The binder covered a surface of the molybdopterin synthase sulfur carrier subunit from Alteromonadaceae made up mostly of strands and loops. The strands presented a hydrophobic patch with two phenylalanines, and the loops added nonpolar, acidic and basic side chains.

Target sequence: MKITIKTFAQTREITKTPSLELDVEEKATVASVMAKLQERDENWSLALDTSVLTACNHQLCEKDMVLCDGDEVAFFPPVTGG

Starting nanobody sequence: EVQLLESGGGEVQPGGSLRLSCAASGFTFSSYAMSWYRQAPGKQREWVSVIYSLGGTEYAESVKGRFTISRDNAKNTLYLQMSSLRAEDTAVYYCAKLDLDIPDDDPNLFIYWGQGTLVTVKP

Predicted complex (target, then binder):
Amino acid sequence: MKITIKTFAQTREITKTPSLELDVEEKATVASVMAKLQERDENWSLALDTSVLTACNHQLCEKDMVLCDGDEVAFFPPVTGG
Amino acid sequence: EVQLLESGGGEVQPGGSLRLSCAASGFTFSSYAMSWYRQAPGKQREWVSVIYSLGGTEYAESVKGRFTISRDNAKNTLYLQMSSLRAEDTAVYYCAKLDLDIPDDDPNLFIYWGQGTLVTVKP
Repeated sequence: MKITIKTFAQTREITKTPSLELDVEEKATVASVMAKLQERDENWSLALDTSVLTACNHQLCEKDMVLCDGDEVAFFPPVTGG
Repeated sequence: EVQLLESGGGEVQPGGSLRLSCAASGFTFSSYAMSWYRQAPGKQREWVSVIYSLGGTEYAESVKGRFTISRDNAKNTLYLQMSSLRAEDTAVYYCAKLDLDIPDDDPNLFIYWGQGTLVTVKP
């Protein structure tokens, strides 16, 4: 299934990737997607090793949340940059 | 209107424990992520912990293994159990409601603050 990854603030600055589409397994969780992204390169590993908040379809969600096809997952630091 | 009222702060010796509470009203408590932040004298307010609506938790590295966030949705109350307290934990602790708004793909994390409760760990 396909999902959209969005990054913001410091997370966007570290990964240099505001958005990307990702093919993931059925019943993937936010946590499993984070693990997959951390394998892309050192910037993703660094960005997601720090404390980040996650949102699914514009709502804050826990990392154990199971994703559906077409979901949007966002990562950003727990303090807004403005 | 959103209202958050912290309690449970006080003075404690190093190695001691405190339990903070936050009474919440004015919104559907069970539907929102809730968080604790703290601000030490002369420092910026920093994130401590979050609990999501479904019960998932995360902690700042500085408090992992010492602090436990929890919620009671029936009582509209957020908790922070603090143990193994250190001098650097001295701060005003703030209850926070996290509300994410993404107008035109420009995210705004709105943080609604309580008034805070002072925790002092004596040297």

No binder was made or assayed; all structures and outcomes were computed. Numbering is sequential along each chain and follows no antibody scheme. Each trial changed the working design, meaning the best binder up to that point.

Initially, the binder's CDR2 lay against target residues Leu60 to Lys63, its CDR3 covered target Phe8 and Phe76, and its framework met target Pro78.

## Trial 1: Leu109→His

Under Leu109→His, predicted affinity went down. The CDR3 leucine had rested against target Phe76 and Thr80, and the variant could not be placed reliably. Histidine was probably too polar for this site.

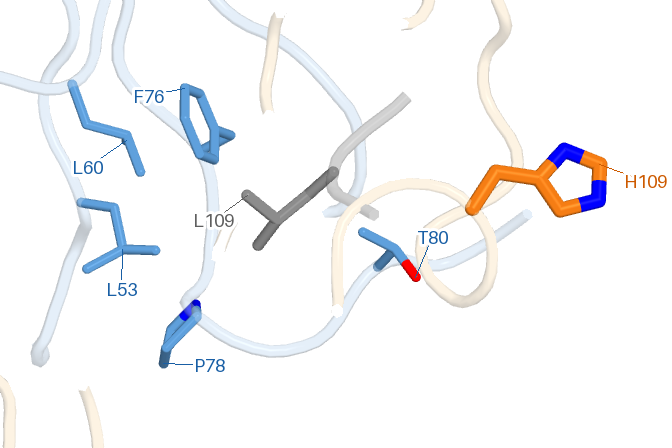
Leu109→His overlaid on the earlier pose, with the old side chain gray, the new one orange and target residues, including Phe76 and Thr80, blue. In every panel, a dashed line is a polar contact in that particular model; some don't hold up in repeat predictions, and the text doesn't count them.

## Trial 2: Gly56→Ser/Pro107→Leu/Phe110→Pro

The modelled affinity of Gly56→Ser/Pro107→Leu/Phe110→Pro came out behind that of the working design. The binder's Gly56 backbone had hydrogen-bonded to target Glu62 and its Pro107 had met target Phe8, while its Phe110 had no stable contact. The new pose was uncertain, and no single change could be blamed.

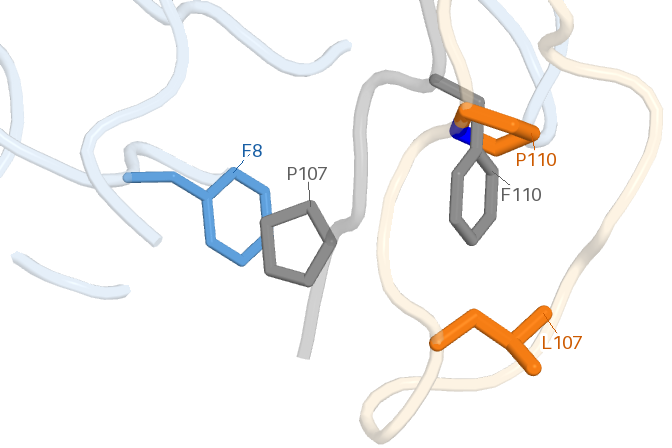
Pro107→Leu/Phe110→Pro overlaid on the earlier pose, with target Phe8.

## Trial 3: Gly55→His

With Gly55→His in place, the binder was expected to bind worse. This CDR2 glycine had only grazed target Glu62, and the variant had no dependable pose, so the contacts left the loss unexplained.

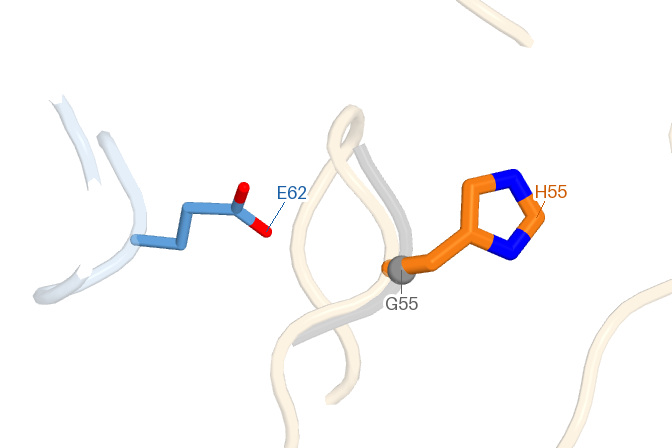
Gly55→His overlaid on the earlier pose, with target Glu62.

## Trial 4: Tyr59→Thr

The Tyr59→Thr change was neutral for predicted binding and was not kept. Neither side chain at this CDR2 position consistently reached the target.

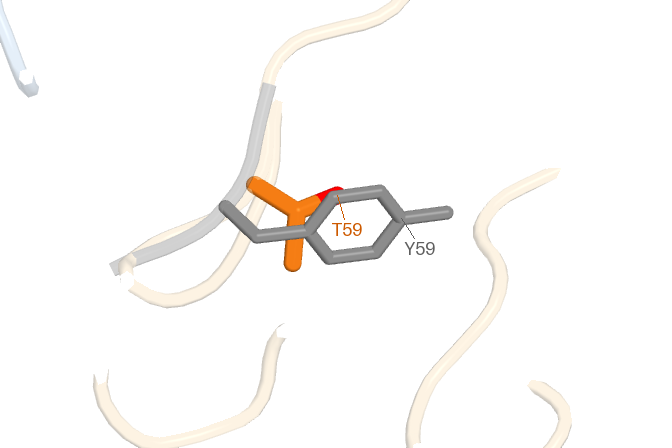
Tyr59→Thr, with no target residue close enough to draw.

## Trial 5: Ile111→Met

When introduced into the binder, Ile111→Met had no clear effect on computed binding and was set aside. In CDR3, isoleucine had brushed target Pro78, whereas methionine brushed target Val79 and Thr80, apparently an even trade of marginal contacts.

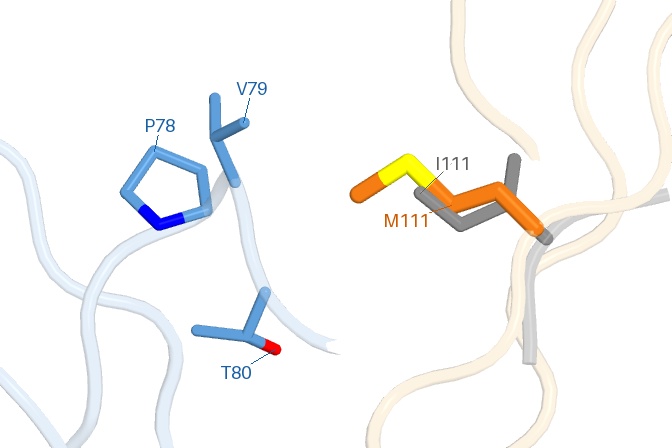
Ile111→Met with target Pro78, Val79 and Thr80.

## Trial 6: Tyr52→Gln/Leu54→Phe

Given Tyr52→Gln/Leu54→Phe, the binder was predicted to bind worse. In CDR2, Tyr52 had lain across target Leu60, Cys61 and Glu62, while binder Leu54 had just reached that glutamate. Losing the broad tyrosine ring may have mattered, but the changes were not separated and the pose was unresolved.

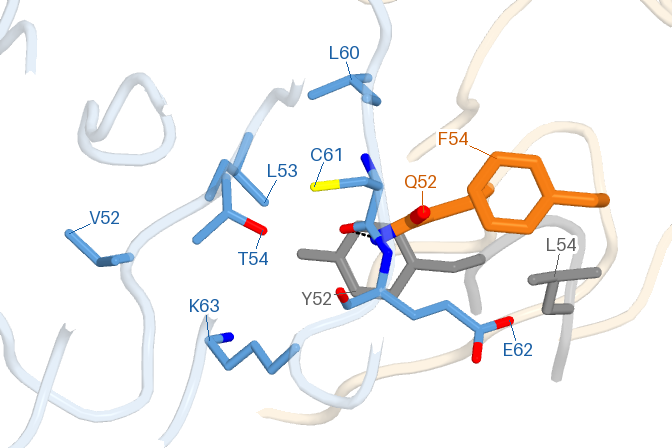
Tyr52→Gln/Leu54→Phe with target Leu60, Cys61 and Glu62.

## Trial 7: Tyr52→His/Leu100→Gly

Under Tyr52→His/Leu100→Gly, computed affinity fell. Histidine offered a smaller ring to target Leu60 through Glu62, and glycine removed a CDR3 side chain that had contacted target His58 and Phe76. Either could have weakened packing, although no reliable pose emerged.

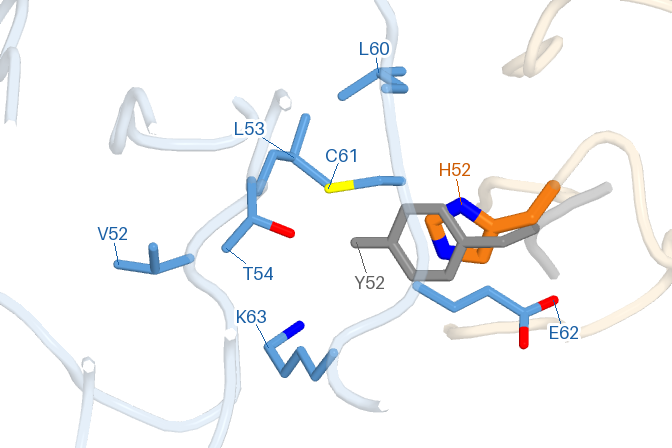
Tyr52→His with target Leu60, Cys61 and Glu62.

## Trial 8: Leu54→Phe/Leu100→Pro

The Leu54→Phe/Leu100→Pro variant trailed the working design in predicted affinity. Its placement was uncertain. Proline may have distorted CDR3 and sacrificed packing against target His58 and Phe76, or phenylalanine may have fitted poorly beside target Glu62.

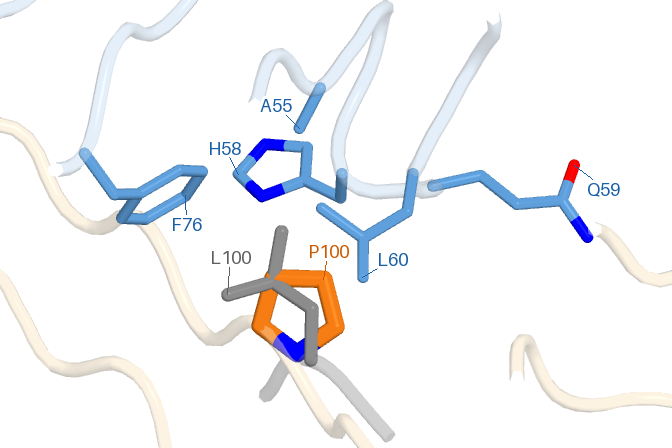
Leu100→Pro with target His58, Leu60 and Phe76.

## Trial 9: Pro107→Leu

With Pro107→Leu in place, the binder was predicted to bind far better and became the working design. In CDR3, proline had contacted only target Phe8, whereas leucine reached both Phe8 and Phe76, probably burying more of the aromatic patch. Binder Asp105 gained a salt bridge to target Arg12, while binder Leu100 and Leu109 lost packing against target His58 and Phe76, respectively. The loss in trial 2 therefore probably involved the accompanying changes.

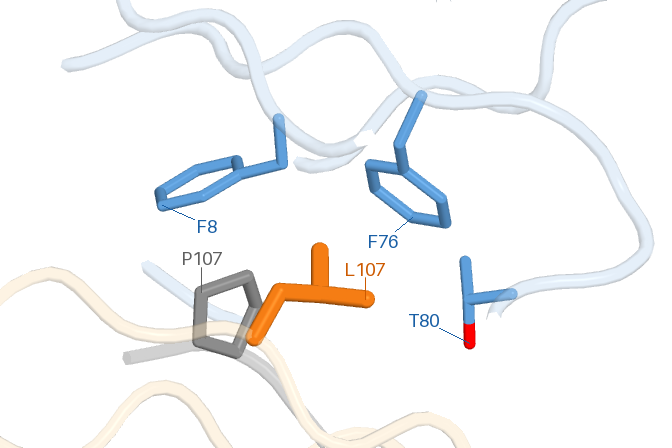
Pro107→Leu with target Phe8, Phe76 and Thr80.

## Trial 10: Glu58→Thr

The Glu58→Thr change helped modelled binding and was carried forward. This CDR2 position gave up packing and a salt bridge with target Lys63, leaving only light contact with it and target Thr50. Binder Asp105 also lost its bridge to target Arg12. However, binder Tyr52 gained hydrogen bonds to the backbone and side chain of target Thr54, and binder Ile111 settled against target Thr80. The shorter side chain may have let the interface seat better.

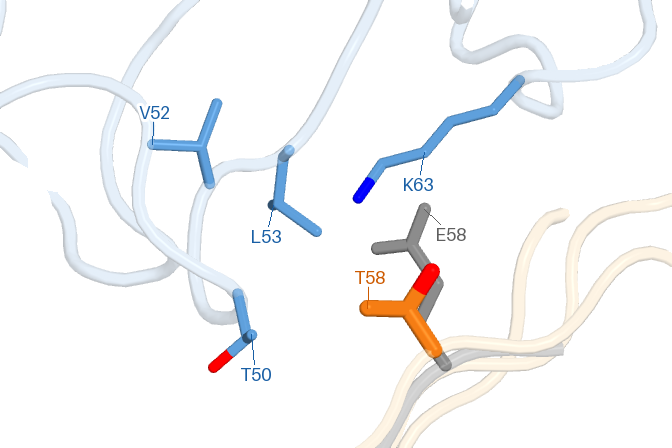
Glu58→Thr with target Thr50 and Lys63.

## Trial 11: Gly55→Asn/Asp106→Arg

Introduced together, Gly55→Asn/Asp106→Arg improved predicted binding, and both were kept. Binder Asn55 formed a backbone hydrogen bond to target Glu62, which glycine had scarcely contacted. CDR3 position 106 only skimmed target Phe8 before and after. The new bond may have contributed, but neither change was tested alone.

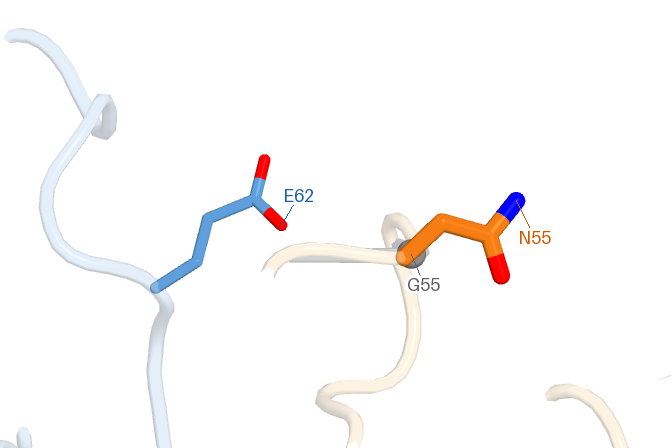
Gly55→Asn with target Glu62.

## Trial 12: Tyr52→Arg

Given Tyr52→Arg, the binder was expected to bind far worse. Tyrosine had both hydrogen-bonded to the backbone of target Thr54 and covered target Leu60, Cys61 and Glu62. The variant had no trustworthy pose, and a flexible, charged arginine presumably could not fill both roles.

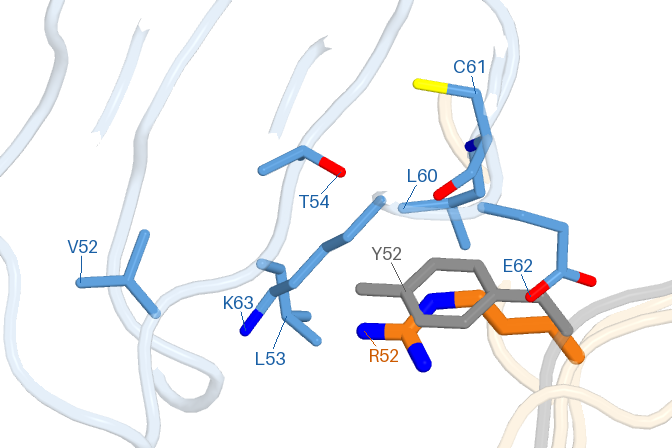
Tyr52→Arg with target Thr54, Leu60, Cys61 and Glu62.

## Trial 13: Ser53→Thr/Thr58→Asp/Phe110→Glu

Under Ser53→Thr/Thr58→Asp/Phe110→Glu, predicted affinity went up, and all three entered the working design. Binder Thr58 had by then rested against target Lys63, and aspartate restored a salt bridge there with a shorter side chain than the original glutamate. Binder Thr53 newly grazed target Glu62, while binder position 110 still had no stable contact.

The backbone hydrogen bond to target Glu62 passed from binder Gly56 to Leu54, and binder Leu98 gained packing against target Leu53. The salt bridge was a plausible contributor, but its effect was not isolated.

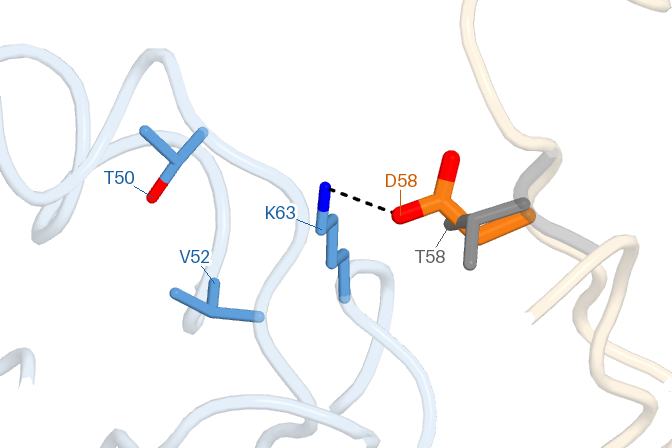
Thr58→Asp with target Thr50, Val52 and Lys63.

## Trial 14: Val50→Ile/Gly56→Asn

The computed affinity of Val50→Ile/Gly56→Asn came out far behind that of the working design. In CDR2, isoleucine kept valine's contact with target Leu53, while asparagine pressed closer to target Glu62 and hydrogen-bonded to target Asp64. However, binder Tyr52 lost its bond to the target Thr54 backbone, and binder Leu98 left target Leu53. Added bulk at either position may have displaced these contacts.

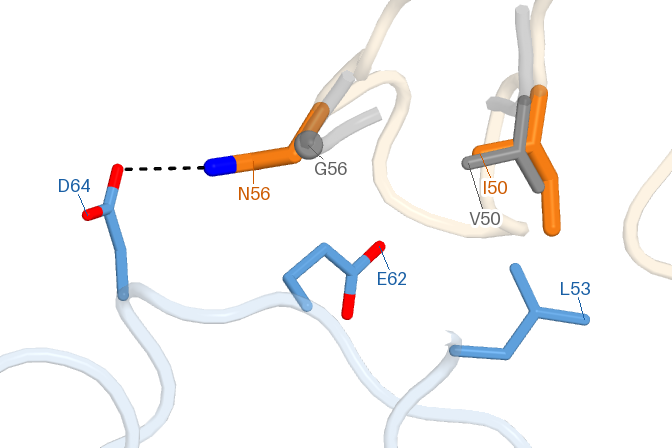
Val50→Ile/Gly56→Asn with target Leu53, Glu62 and Asp64.

## Trial 15: Ile111→Pro

The Ile111→Pro change hurt predicted binding. Both residues contacted target Thr80, but binder Leu98 lost its packing against target Leu53. Since methionine had been tolerated earlier, proline's constraint on the CDR3 backbone was a possible cause.

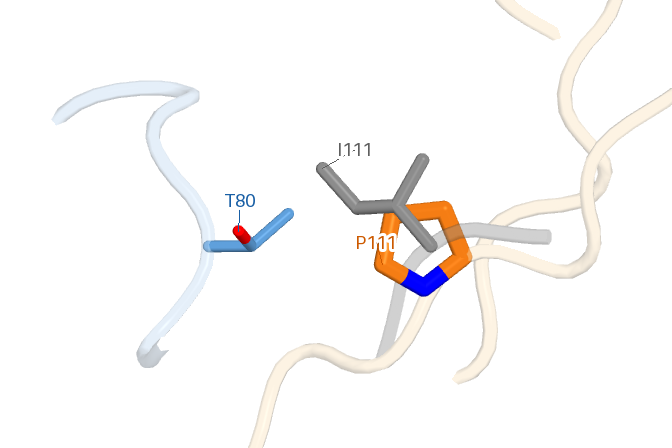
Ile111→Pro with target Thr80.

## Trial 16: Asn55→Asp/Asp58→Pro

When introduced into CDR2, Asn55→Asp/Asp58→Pro greatly impaired modelled binding. Proline removed the salt bridge to target Lys63, and binder position 55, still just touching target Glu62, now carried a potentially repulsive charge. The binder also lost Val50 packing against target Leu53, the Tyr52 bond to the target Thr54 backbone and the Leu54 bond to target Glu62, suggesting that the whole loop had shifted.

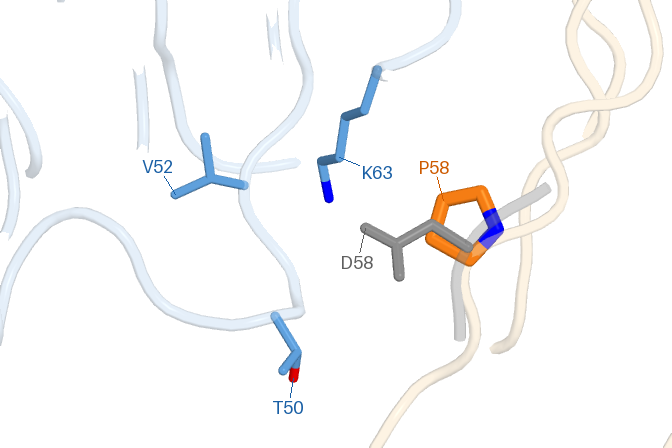
Asp58→Pro with target Thr50, Val52 and Lys63.

## Trial 17: Val50→Tyr/Leu98→Ile

Given Val50→Tyr/Leu98→Ile, the binder was predicted to bind far worse. Tyrosine still met target Leu53, but the CDR3 isoleucine lost that contact and kept only target Leu60. Binder Tyr37 moved its hydrogen bond from the backbone of target Pro78 to that of Val79. Binder Tyr52 lost its bond to the target Thr54 backbone, and binder Ile111 left target Thr80. New packing by binder Leu100 and Leu109 apparently did not offset a poorer fit around target Leu53.

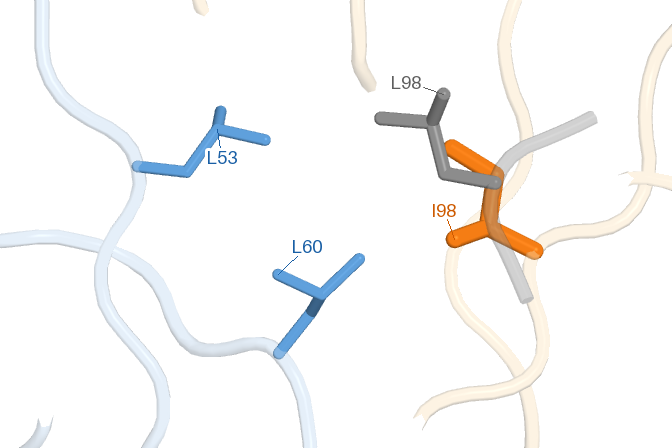
Leu98→Ile with target Leu53 and Leu60.

## Trial 18: Leu109→Arg

Under Leu109→Arg, predicted affinity dropped sharply. Leucine had sat loosely among target Leu53, Phe76, Pro77 and Val79. Arginine lay closer to target Phe76 and Val79 and hydrogen-bonded to the target Pro77 backbone, while binder Leu98 lost target Leu53. Placing a charge in nonpolar surroundings probably cost more than the new contacts returned.

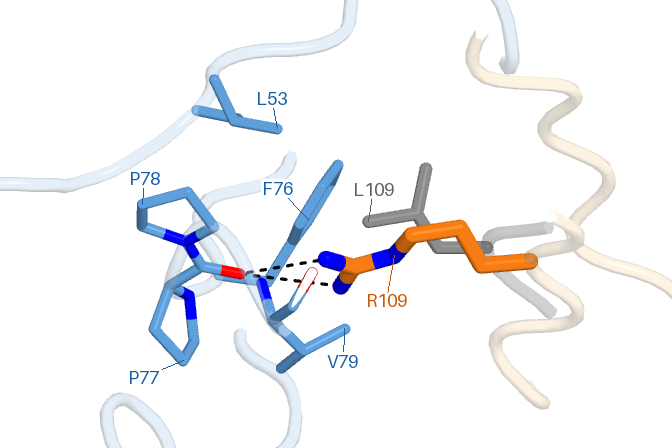
Leu109→Arg with target Leu53, Phe76, Pro77 and Val79.

## Trial 19: Leu109→Asn

The Leu109→Asn variant fell far behind the working design in computed affinity. Of leucine's loose contacts, asparagine retained only a closer one with target Val79. Binder Tyr37 again switched partners, and framework Arg45 and Trp47 gained packing, but binder Tyr52 lost its bond to the target Thr54 backbone and binder Leu98 lost target Leu53. As with histidine and arginine, polarity seemed unsuited to this site.

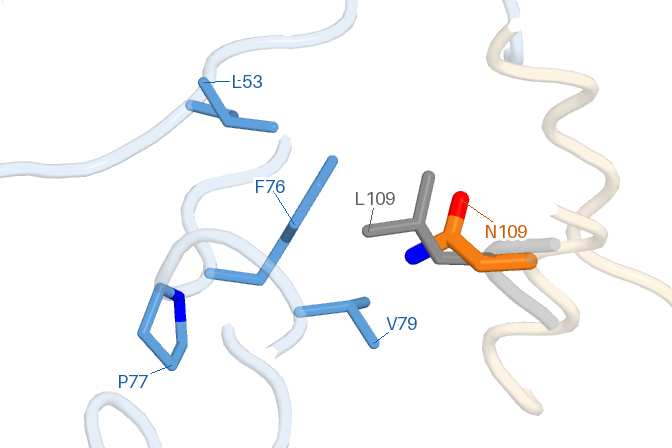
Leu109→Asn with target Leu53, Phe76, Pro77 and Val79.

## The best design and the target's preferences

The best design came from trial 13 and was predicted to bind far better than the start. It carried Ser53→Thr/Gly55→Asn/Glu58→Asp/Asp106→Arg/Pro107→Leu/Phe110→Glu.

Final sequence: EVQLLESGGGEVQPGGSLRLSCAASGFTFSSYAMSWYRQAPGKQREWVSVIYTLNGTDYAESVKGRFTISRDNAKNTLYLQMSSLRAEDTAVYYCAKLDLDIPDDRLNLEIYWGQGTLVTVKP

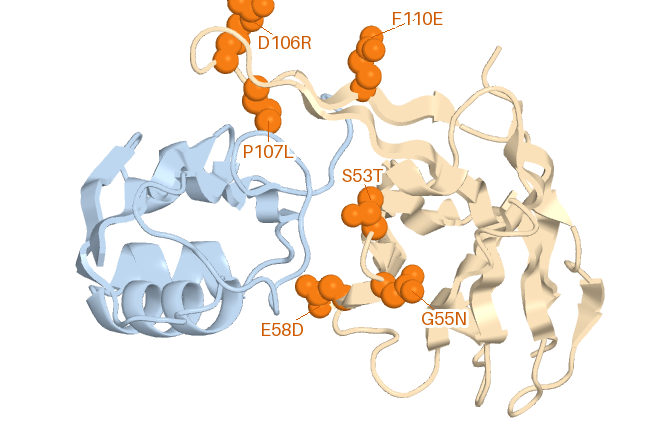
The final complex, with the target pale blue, the binder pale orange and side chains that differ from the start as orange spheres.

The predictions favored aliphatic CDR3 side chains over the target's hydrophobic patch, most clearly binder Leu107 across target Phe8 and Phe76. Binder Leu98, Leu100 and Ile102 extended this cover, binder Asp105 paired with target Lys6, and framework Tyr37 and Trp47 held target Pro78. In CDR2, the favored design had tyrosine at position 52 for both packing and hydrogen bonding, a backbone bond to target Glu62, and a short side chain at position 58, with aspartate facing target Lys63.

The predictions disfavored replacing binder Tyr52, putting polar or charged residues at binder position 109, and putting proline at 111. Larger residues at binder positions 50 and 56, proline at 58 and loss of Leu100 also fared poorly, although only tested in combinations. Added contacts brought no predicted benefit when the binder gave up its bond to the target Thr54 backbone or its Leu98 packing against target Leu53.